# Side-chain replacements in a minibinder against a DUF5615 protein

The target was a bacterial DUF5615 domain-containing protein.

Target sequence: MTPTARLLLDQGLPRSAAERLRAAGVDATHVAELGMWAALDEEILERARQSGQVVVTLDADFHALLAVAGASAPSVLRLRVERLNGDACAKLILDVLAGCGAELVAGAAATADLTRVRLRRLPLTDHGS

Starting minibinder sequence: QKFSDEDYARIKELYIERLKNDPQFQGPYRDRNIAVAVEFFDYPMGVERGDPNAEVVIPLGYLQPDFLETLRKAIAEAKAEVAAEKQ

The predicted pose of the binder on its target:
Amino acid sequence: MTPTARLLLDQGLPRSAAERLRAAGVDATHVAELGMWAALDEEILERARQSGQVVVTLDADFHALLAVAGASAPSVLRLRVERLNGDACAKLILDVLAGCGAELVAGAAATADLTRVRLRRLPLTDHGS
Amino acid sequence: QKFSDEDYARIKELYIERLKNDPQFQGPYRDRNIAVAVEFFDYPMGVERGDPNAEVVIPLGYLQPDFLETLRKAIAEAKAEVAAEKQ
């Protein structure tokens, strides 16, 4: 069995990134498609945890929330990129899933930019490191 | 199957040896490819061993599925070999 990461993209990402990901066969949903325009980061995390999804965001706050809560789920993929359109965002996400999808399904905090991906196991120990 | 710290060191040795003999790892970038593979090994093994600080950095050019799947296969084979040695 090869579980595939299912994605929940937050408000910071282009809606077209979710469309491109779905066209590539990835189960991806943008929070706007769920009516979650004003959802708090905590609400997005809880929705993803309950649904078995990986949160994708541009925002560092999601990893910080995971660390404070000592959470083992959901995984969060943070893209540290600027001014990428939906196609470029989707390509970066696809590259990360192709290489590290299993780790994201198992529980990880990941950060990706145009040069590298960093993976850290959950739960995070940011306040104790 | 339970592995001791000594078993994990043996698994790592066999993993590296398998990669050094893999045609995909030959050529002018062999040492760099092996260095990335060595760093990768510590993440899934650290997770398996309960290391709370398990972490890895993977350069974007190494996110290719065939490269990382080669590493995962080599890990699985090295683990199987050590498990068989203990039988």

All structures and effects on binding were computational predictions, not measurements.

## 1. I58S

Binder residue I58, in strand 1, formed a backbone hydrogen bond with target V117. With I58S, the parent sequence was predicted to remain by far the better binder. The design could not be placed reliably on the target. Serine retains the same backbone groups, so the isoleucine side chain probably helped hold the strand in position.

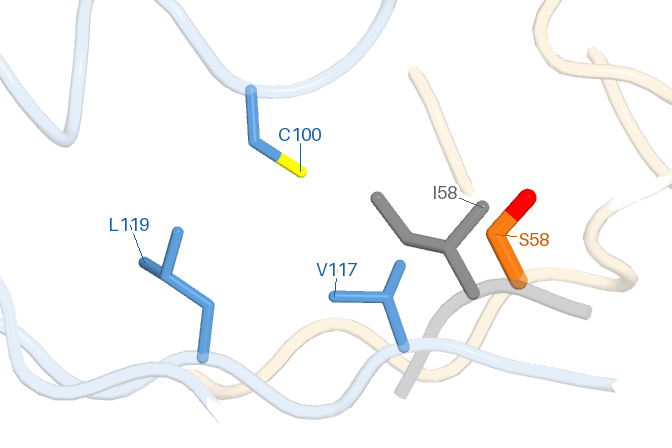
I58S near target C100, V117 and L119, with the old side chain gray, the new one orange and target residues blue. Here and below, any dashes link polar atoms that lie close in one sampled model; a bond that most other predictions lack is treated as absent in the text.

## 2. L63A

The binder's loop residue L63 rested against target D95, V96 and V117. Against the parent sequence, the L63A design lost heavily on predicted affinity. No dependable binding arrangement emerged, suggesting that a methyl group was too small to cover this largely nonpolar patch.

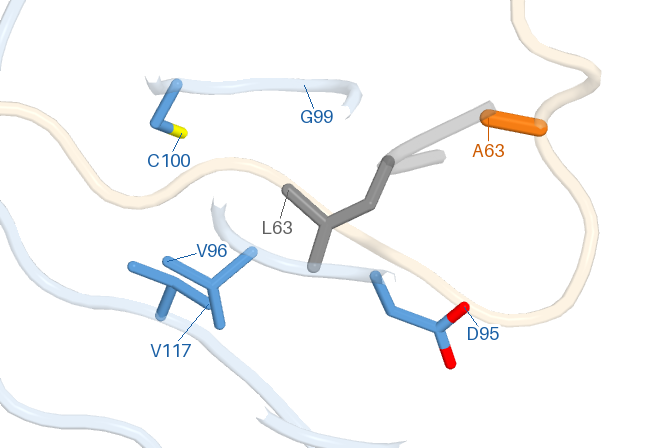
L63A, laid onto the parent's pose, near target D95, V96 and V117.

## 3. E55R and L60K

Binder E55 formed salt bridges with target R118 and R120, while binder L60 touched target L92, L114 and T115. Carrying E55R and L60K, the modelled complex appeared less stable than the parent's. The lysine paired with target D95 but no longer touched L92, and the new arginine lay near target R120. Charge repulsion may have outweighed the new pairing, although neither replacement was isolated.

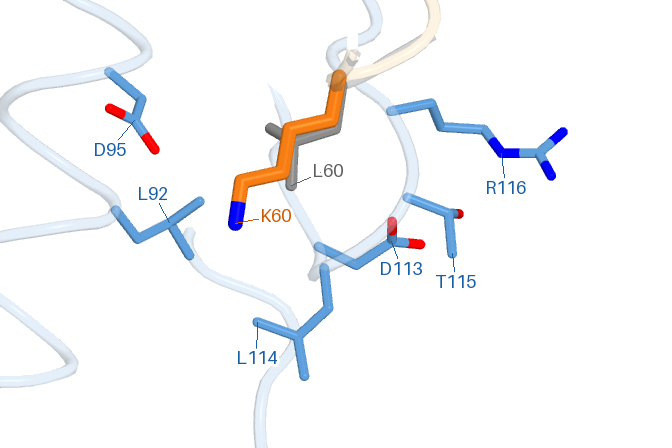
L60K near target L92, D95, L114 and T115.

## 4. L68M and R72Y

In binder helix 3, L68 touched target G99, while R72 bonded to that glycine's backbone and paired with target E103. Given L68M and R72Y, the parent sequence was expected to bind better. Methionine kept the packing, but tyrosine offered only a hydrogen bond to target E103. Losing arginine's charge and backbone bond was a plausible cause.

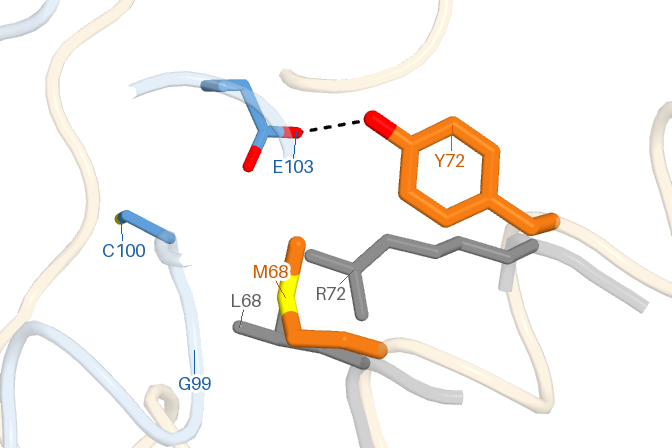
R72Y and L68M near target G99, C100 and E103.

## 5. L63N and D66Y

Binder L63 covered target D95, V96 and V117, whereas binder D66, in helix 3, had no lasting partner. The L63N and D66Y design fell far behind the parent sequence in predicted affinity. Its placement was uncertain. Polar asparagine probably suited the valines poorly, though the tyrosine may also have contributed.

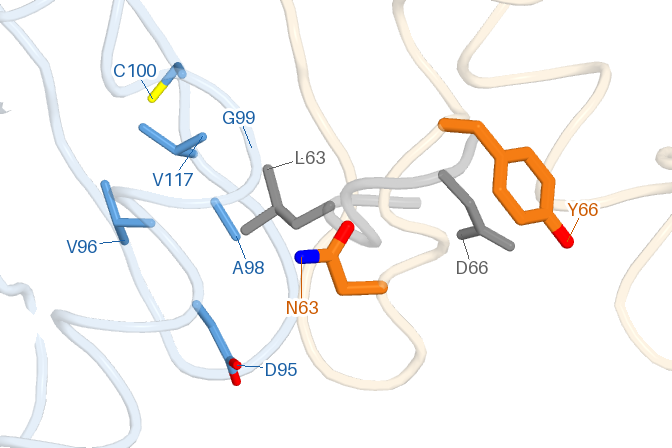
L63N and D66Y near target D95, V96, A98 and V117.

## 6. L63R and P65D

These replacements removed the same binder leucine and the helix 3 proline that touched target A98. With L63R and P65D, the computed complex appeared far less stable than the parent's. No trustworthy pose was found. Introducing charges against a largely nonpolar surface was one possible explanation.

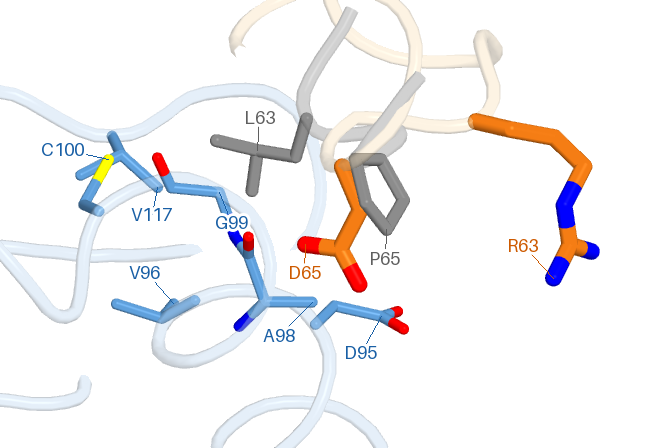
L63R and P65D, laid onto the parent's pose, near target V96, A98 and V117.

## 7. L68M

L68M alone changed the binder leucine lying against target G99. The design was predicted to outperform the parent sequence, and became the new parent. Methionine kept that contact, while binder L63 gained packing and a backbone hydrogen bond with the same glycine. The flexible side chain may have let the neighboring loop settle closer. This result also implicated R72Y in design 4.

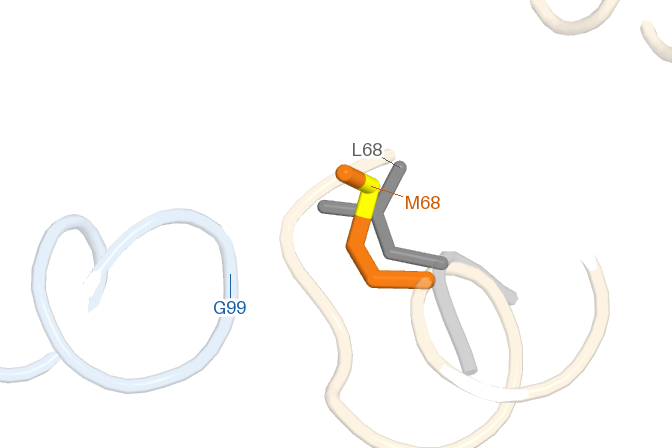
L68M beside target G99.

## 8. K2N and L60R

Binder K2 had no regular target contact; binder L60 touched target L92, L114 and T115. The K2N and L60R design won on predicted affinity, and both replacements entered the parent sequence. Arginine preserved the packing against target L92 and T115 and the backbone bond to T115, adding a salt bridge to D95 and a hydrogen bond to the L114 backbone. Its long chain and charged tip probably explained the gain, although K2N was not tested separately.

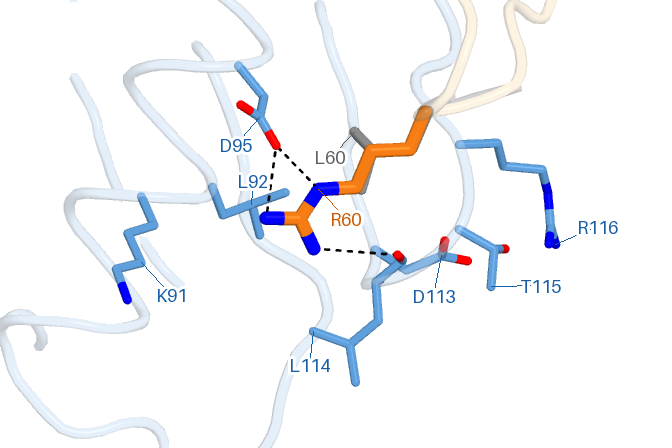
L60R near target L92, D95, L114 and T115.

## 9. N53D

Binder loop residue N53 had initially bonded to target T125, but lacked a steady partner in the current parent. Carrying N53D, the modelled complex appeared about as stable as before, and the parent sequence stayed. Aspartate only grazed target T125 and H127, probably too lightly to matter.

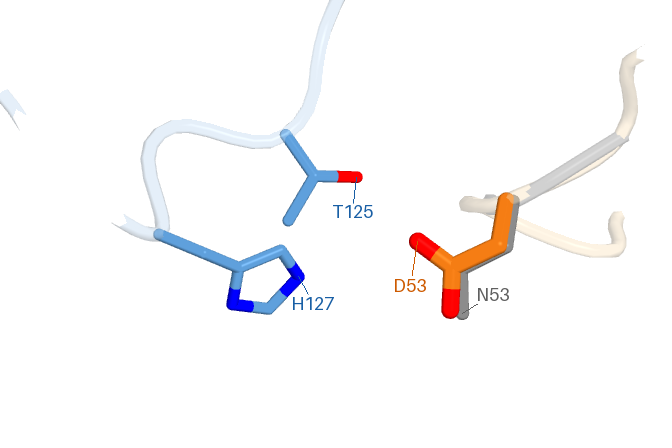
N53D near target T125 and H127.

## 10. P44T

P44, in binder helix 2, made no persistent target contact. The P44T design was predicted roughly to match the parent sequence and was not retained. Threonine likewise found no partner. Binder G50 gained a backbone hydrogen bond to target R121, while binder Y43 lost packing against target E103 and R121, changes that may have cancelled out.

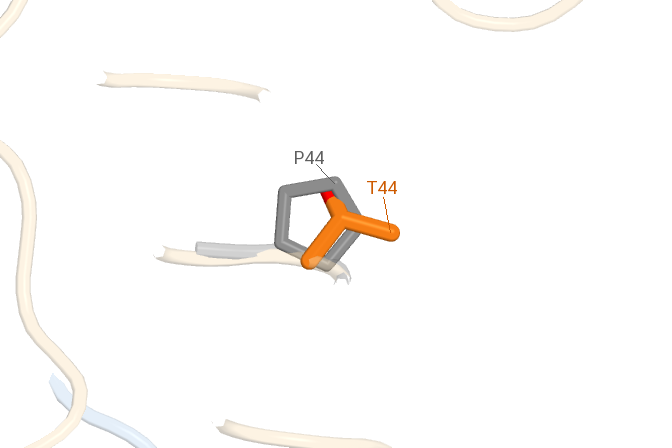
P44T, with no target residue close enough to be drawn.

## 11. E55S

E55, in binder strand 1, paired with target R118 and R120. The E55S design roughly tied on predicted affinity, leaving the parent sequence in place. Serine lost both salt bridges but still lay against target R120. The bridges apparently contributed little overall, perhaps because water competed for the charges.

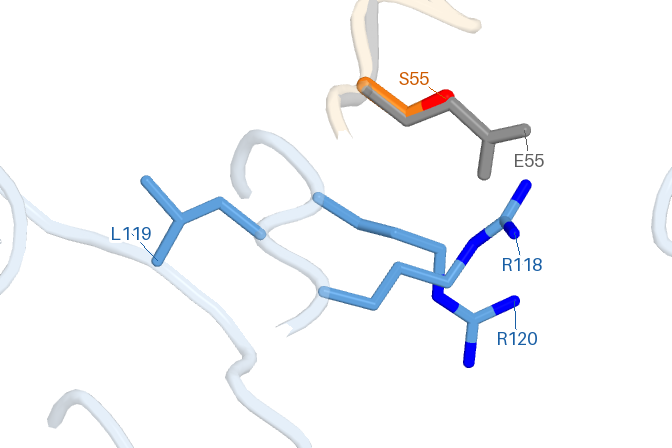
E55S near target R118, L119 and R120.

## 12. N53D, P65A and E69N

Of these binder positions, only P65 consistently touched the target, at A98. Carrying N53D, P65A and E69N, the modelled complex appeared more stable than the parent's, and all three were carried forward. Aspartate hydrogen-bonded to target T125, alanine only brushed target A98, and binder E55 lost its bridge to target R120. Since N53D alone had tied, the helix 3 replacements probably contributed, but the contacts did not show how.

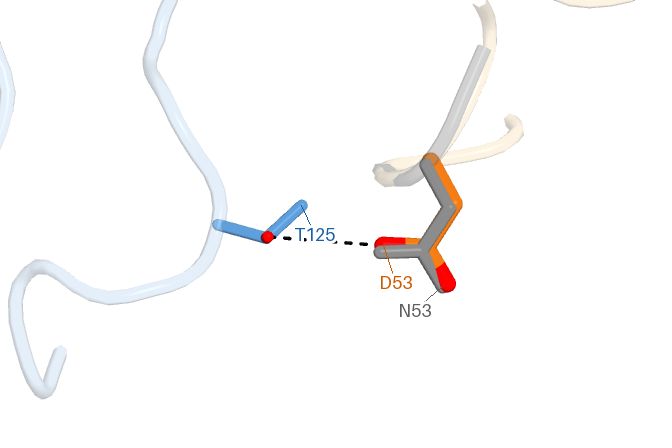
N53D beside target T125.

## 13. V57E, L63A and L71A

Binder V57 lay against target R116 and R118, binder L63 covered target D95, V96, G99 and V117, and binder L71 had no steady partner. With V57E, L63A and L71A, the parent sequence was predicted to bind far better. Glutamate formed a salt bridge with target R116, but binder A63 reached only target V117. That shrunken footprint was a likely cause, though not isolated here.

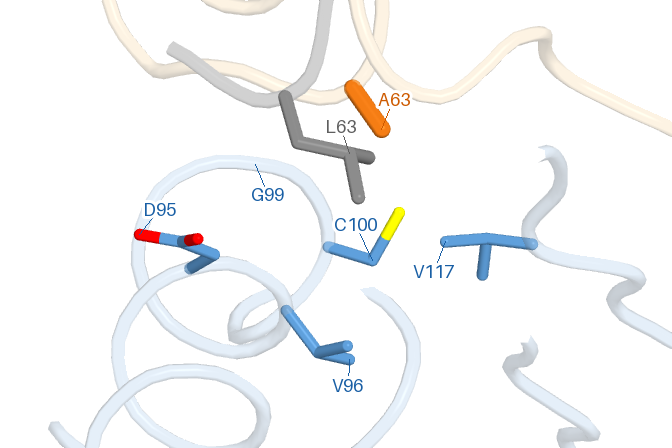
L63A near target D95, V96, G99 and V117.

## 14. L63A and K73R

Here L63A shortened the leucine over the target's valines, while K73R changed a binder helix 3 residue without lasting contacts. The design lost to the parent sequence by a wide margin in predicted affinity. Alanine merely skimmed its patch, and binder R60 lost its hold on target L92 and the L114 backbone, suggesting a disturbance along the loop.

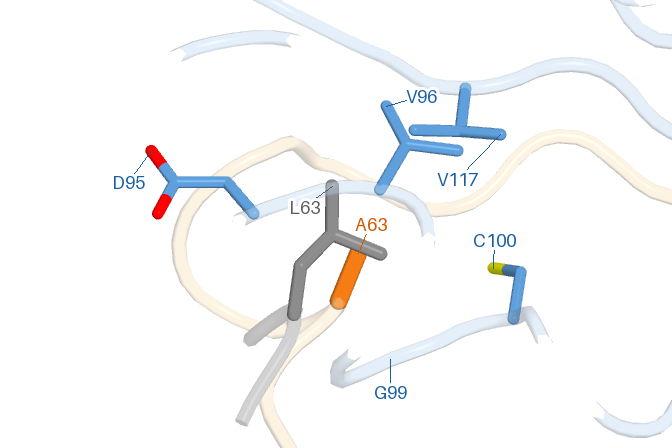
L63A near target D95, G99, C100 and V117.

## 15. E6A, N33M and E48D

Binder E6, in helix 1, and N33 and E48, in helix 2, made no sustained target contacts. With E6A, N33M and E48D, the computed complex appeared far less stable than the parent's. The binder had no reliable placement. Direct contacts did not explain this, though an effect on its fold was possible.

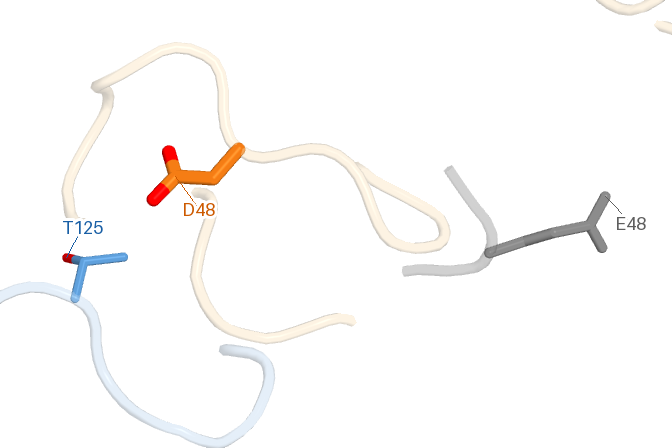
E48D, laid onto the parent's pose, near target T125.

## 16. L63A

L63A alone now removed the leucine covering target D95, V96, G99 and V117. The parent sequence was expected to be much the stronger binder. As in design 14, alanine made only glancing contacts, and binder R60 lost its packing on target L92 and its bond to L114. The leucine therefore seemed both to fill its own site and to position the arginine.

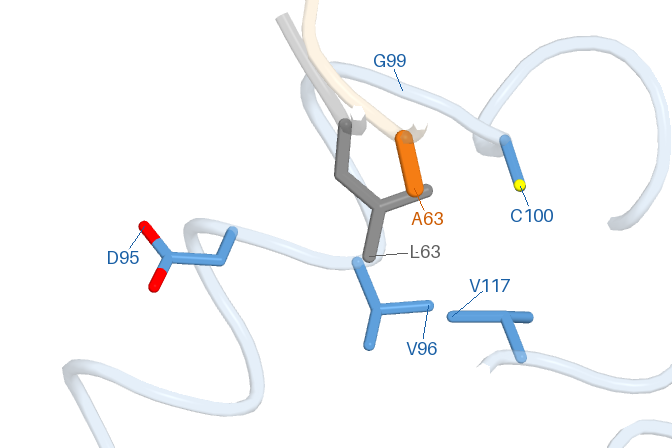
L63A near target D95, V96, G99 and V117.

## 17. P52R, I58V and R72K

Binder P52 touched target T125, binder I58 bonded to target V117, and binder R72 engaged target G99 and E103. The P52R, I58V and R72K design trailed the parent sequence badly in predicted affinity. Valine and lysine preserved their predecessors' bonds, while the new arginine paired with target D126 but approached target R121. Repulsion, lost proline rigidity or reduced strand bulk could each have contributed.

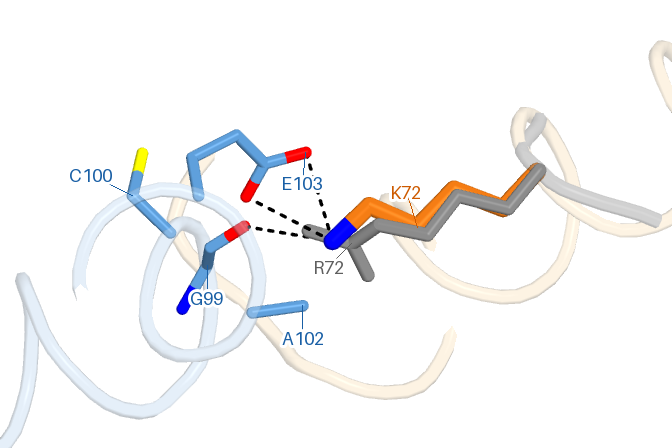
R72K near target G99, A102 and E103.

## 18. E55D, R60I and L63Q

Binder E55 paired with target R118, binder R60 bonded to target D95, L114 and T115, and binder L63 covered the valine patch. Carrying E55D, R60I and L63Q, the modelled complex appeared far less stable than the parent's. Aspartate kept its bridge, but isoleucine lost arginine's side-chain bonds. Glutamine bonded to the backbone of target C100 while leaving D95 and V96. The two loop replacements were the likelier causes.

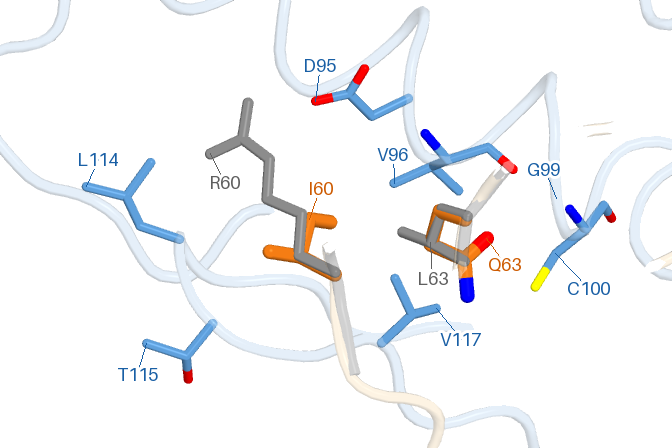
R60I and L63Q near target D95, V96, C100 and L114.

## 19. R60M

Binder R60 combined packing on target L92 and T115 with bonds to D95 and L114, despite lying near positively charged target K91. With R60M, the parent sequence was predicted to remain the better binder. Methionine packed against target L92, L114, T115 and R116 and kept the backbone bond, but binder L63 lost contact with target D95 and V96. Nonpolar packing apparently could not replace arginine's polar interactions.

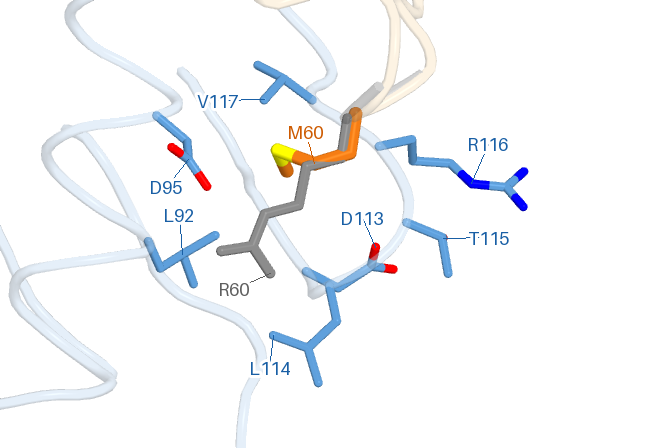
R60M near target L92, D95, L114 and T115.

## What the predictions favored

Design 12 was the best overall, carrying K2N, N53D, L60R, P65A, L68M and E69N. It was predicted to bind far better than the starting sequence, with a confidently modelled interface.

Final sequence: QNFSDEDYARIKELYIERLKNDPQFQGPYRDRNIAVAVEFFDYPMGVERGDPDAEVVIPRGYLQADFMNTLRKAIAEAKAEVAAEKQ

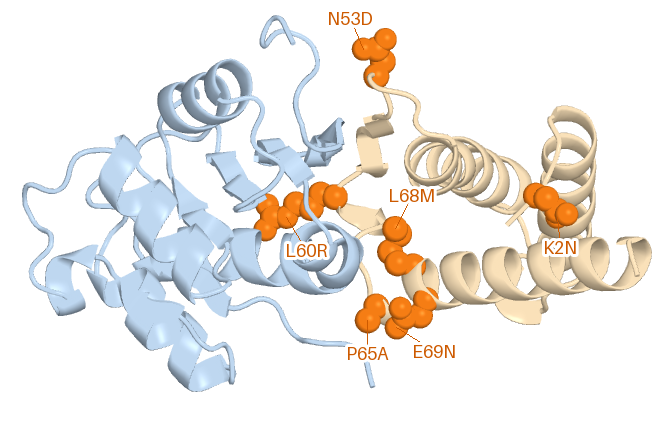
The final complex, with the target pale blue, the binder pale orange and side chains differing from the start as orange spheres.

The predictions favored a binder whose backbone, at positions 54, 56, 58 and 60, paired with target R121, L119, V117 and T115. Alongside it, they favored isoleucine at binder position 58 and, most consistently, leucine at 63 over target V96 and V117. Arginine suited position 60, where it both packed and reached target D95. In binder helix 3, methionine was preferred at 68 against target G99, and arginine at 72 beside target E103.

The clearest things to avoid were serine at binder position 58, alanine at 63 and methionine in place of R60. Combined replacements also argued against polar or charged residues at 63, tyrosine at 72, and positive charges at 52 or 55 near the target's arginines. Position 55 tolerated serine and position 44 threonine, but a lack of target contacts did not guarantee that residues could be replaced freely.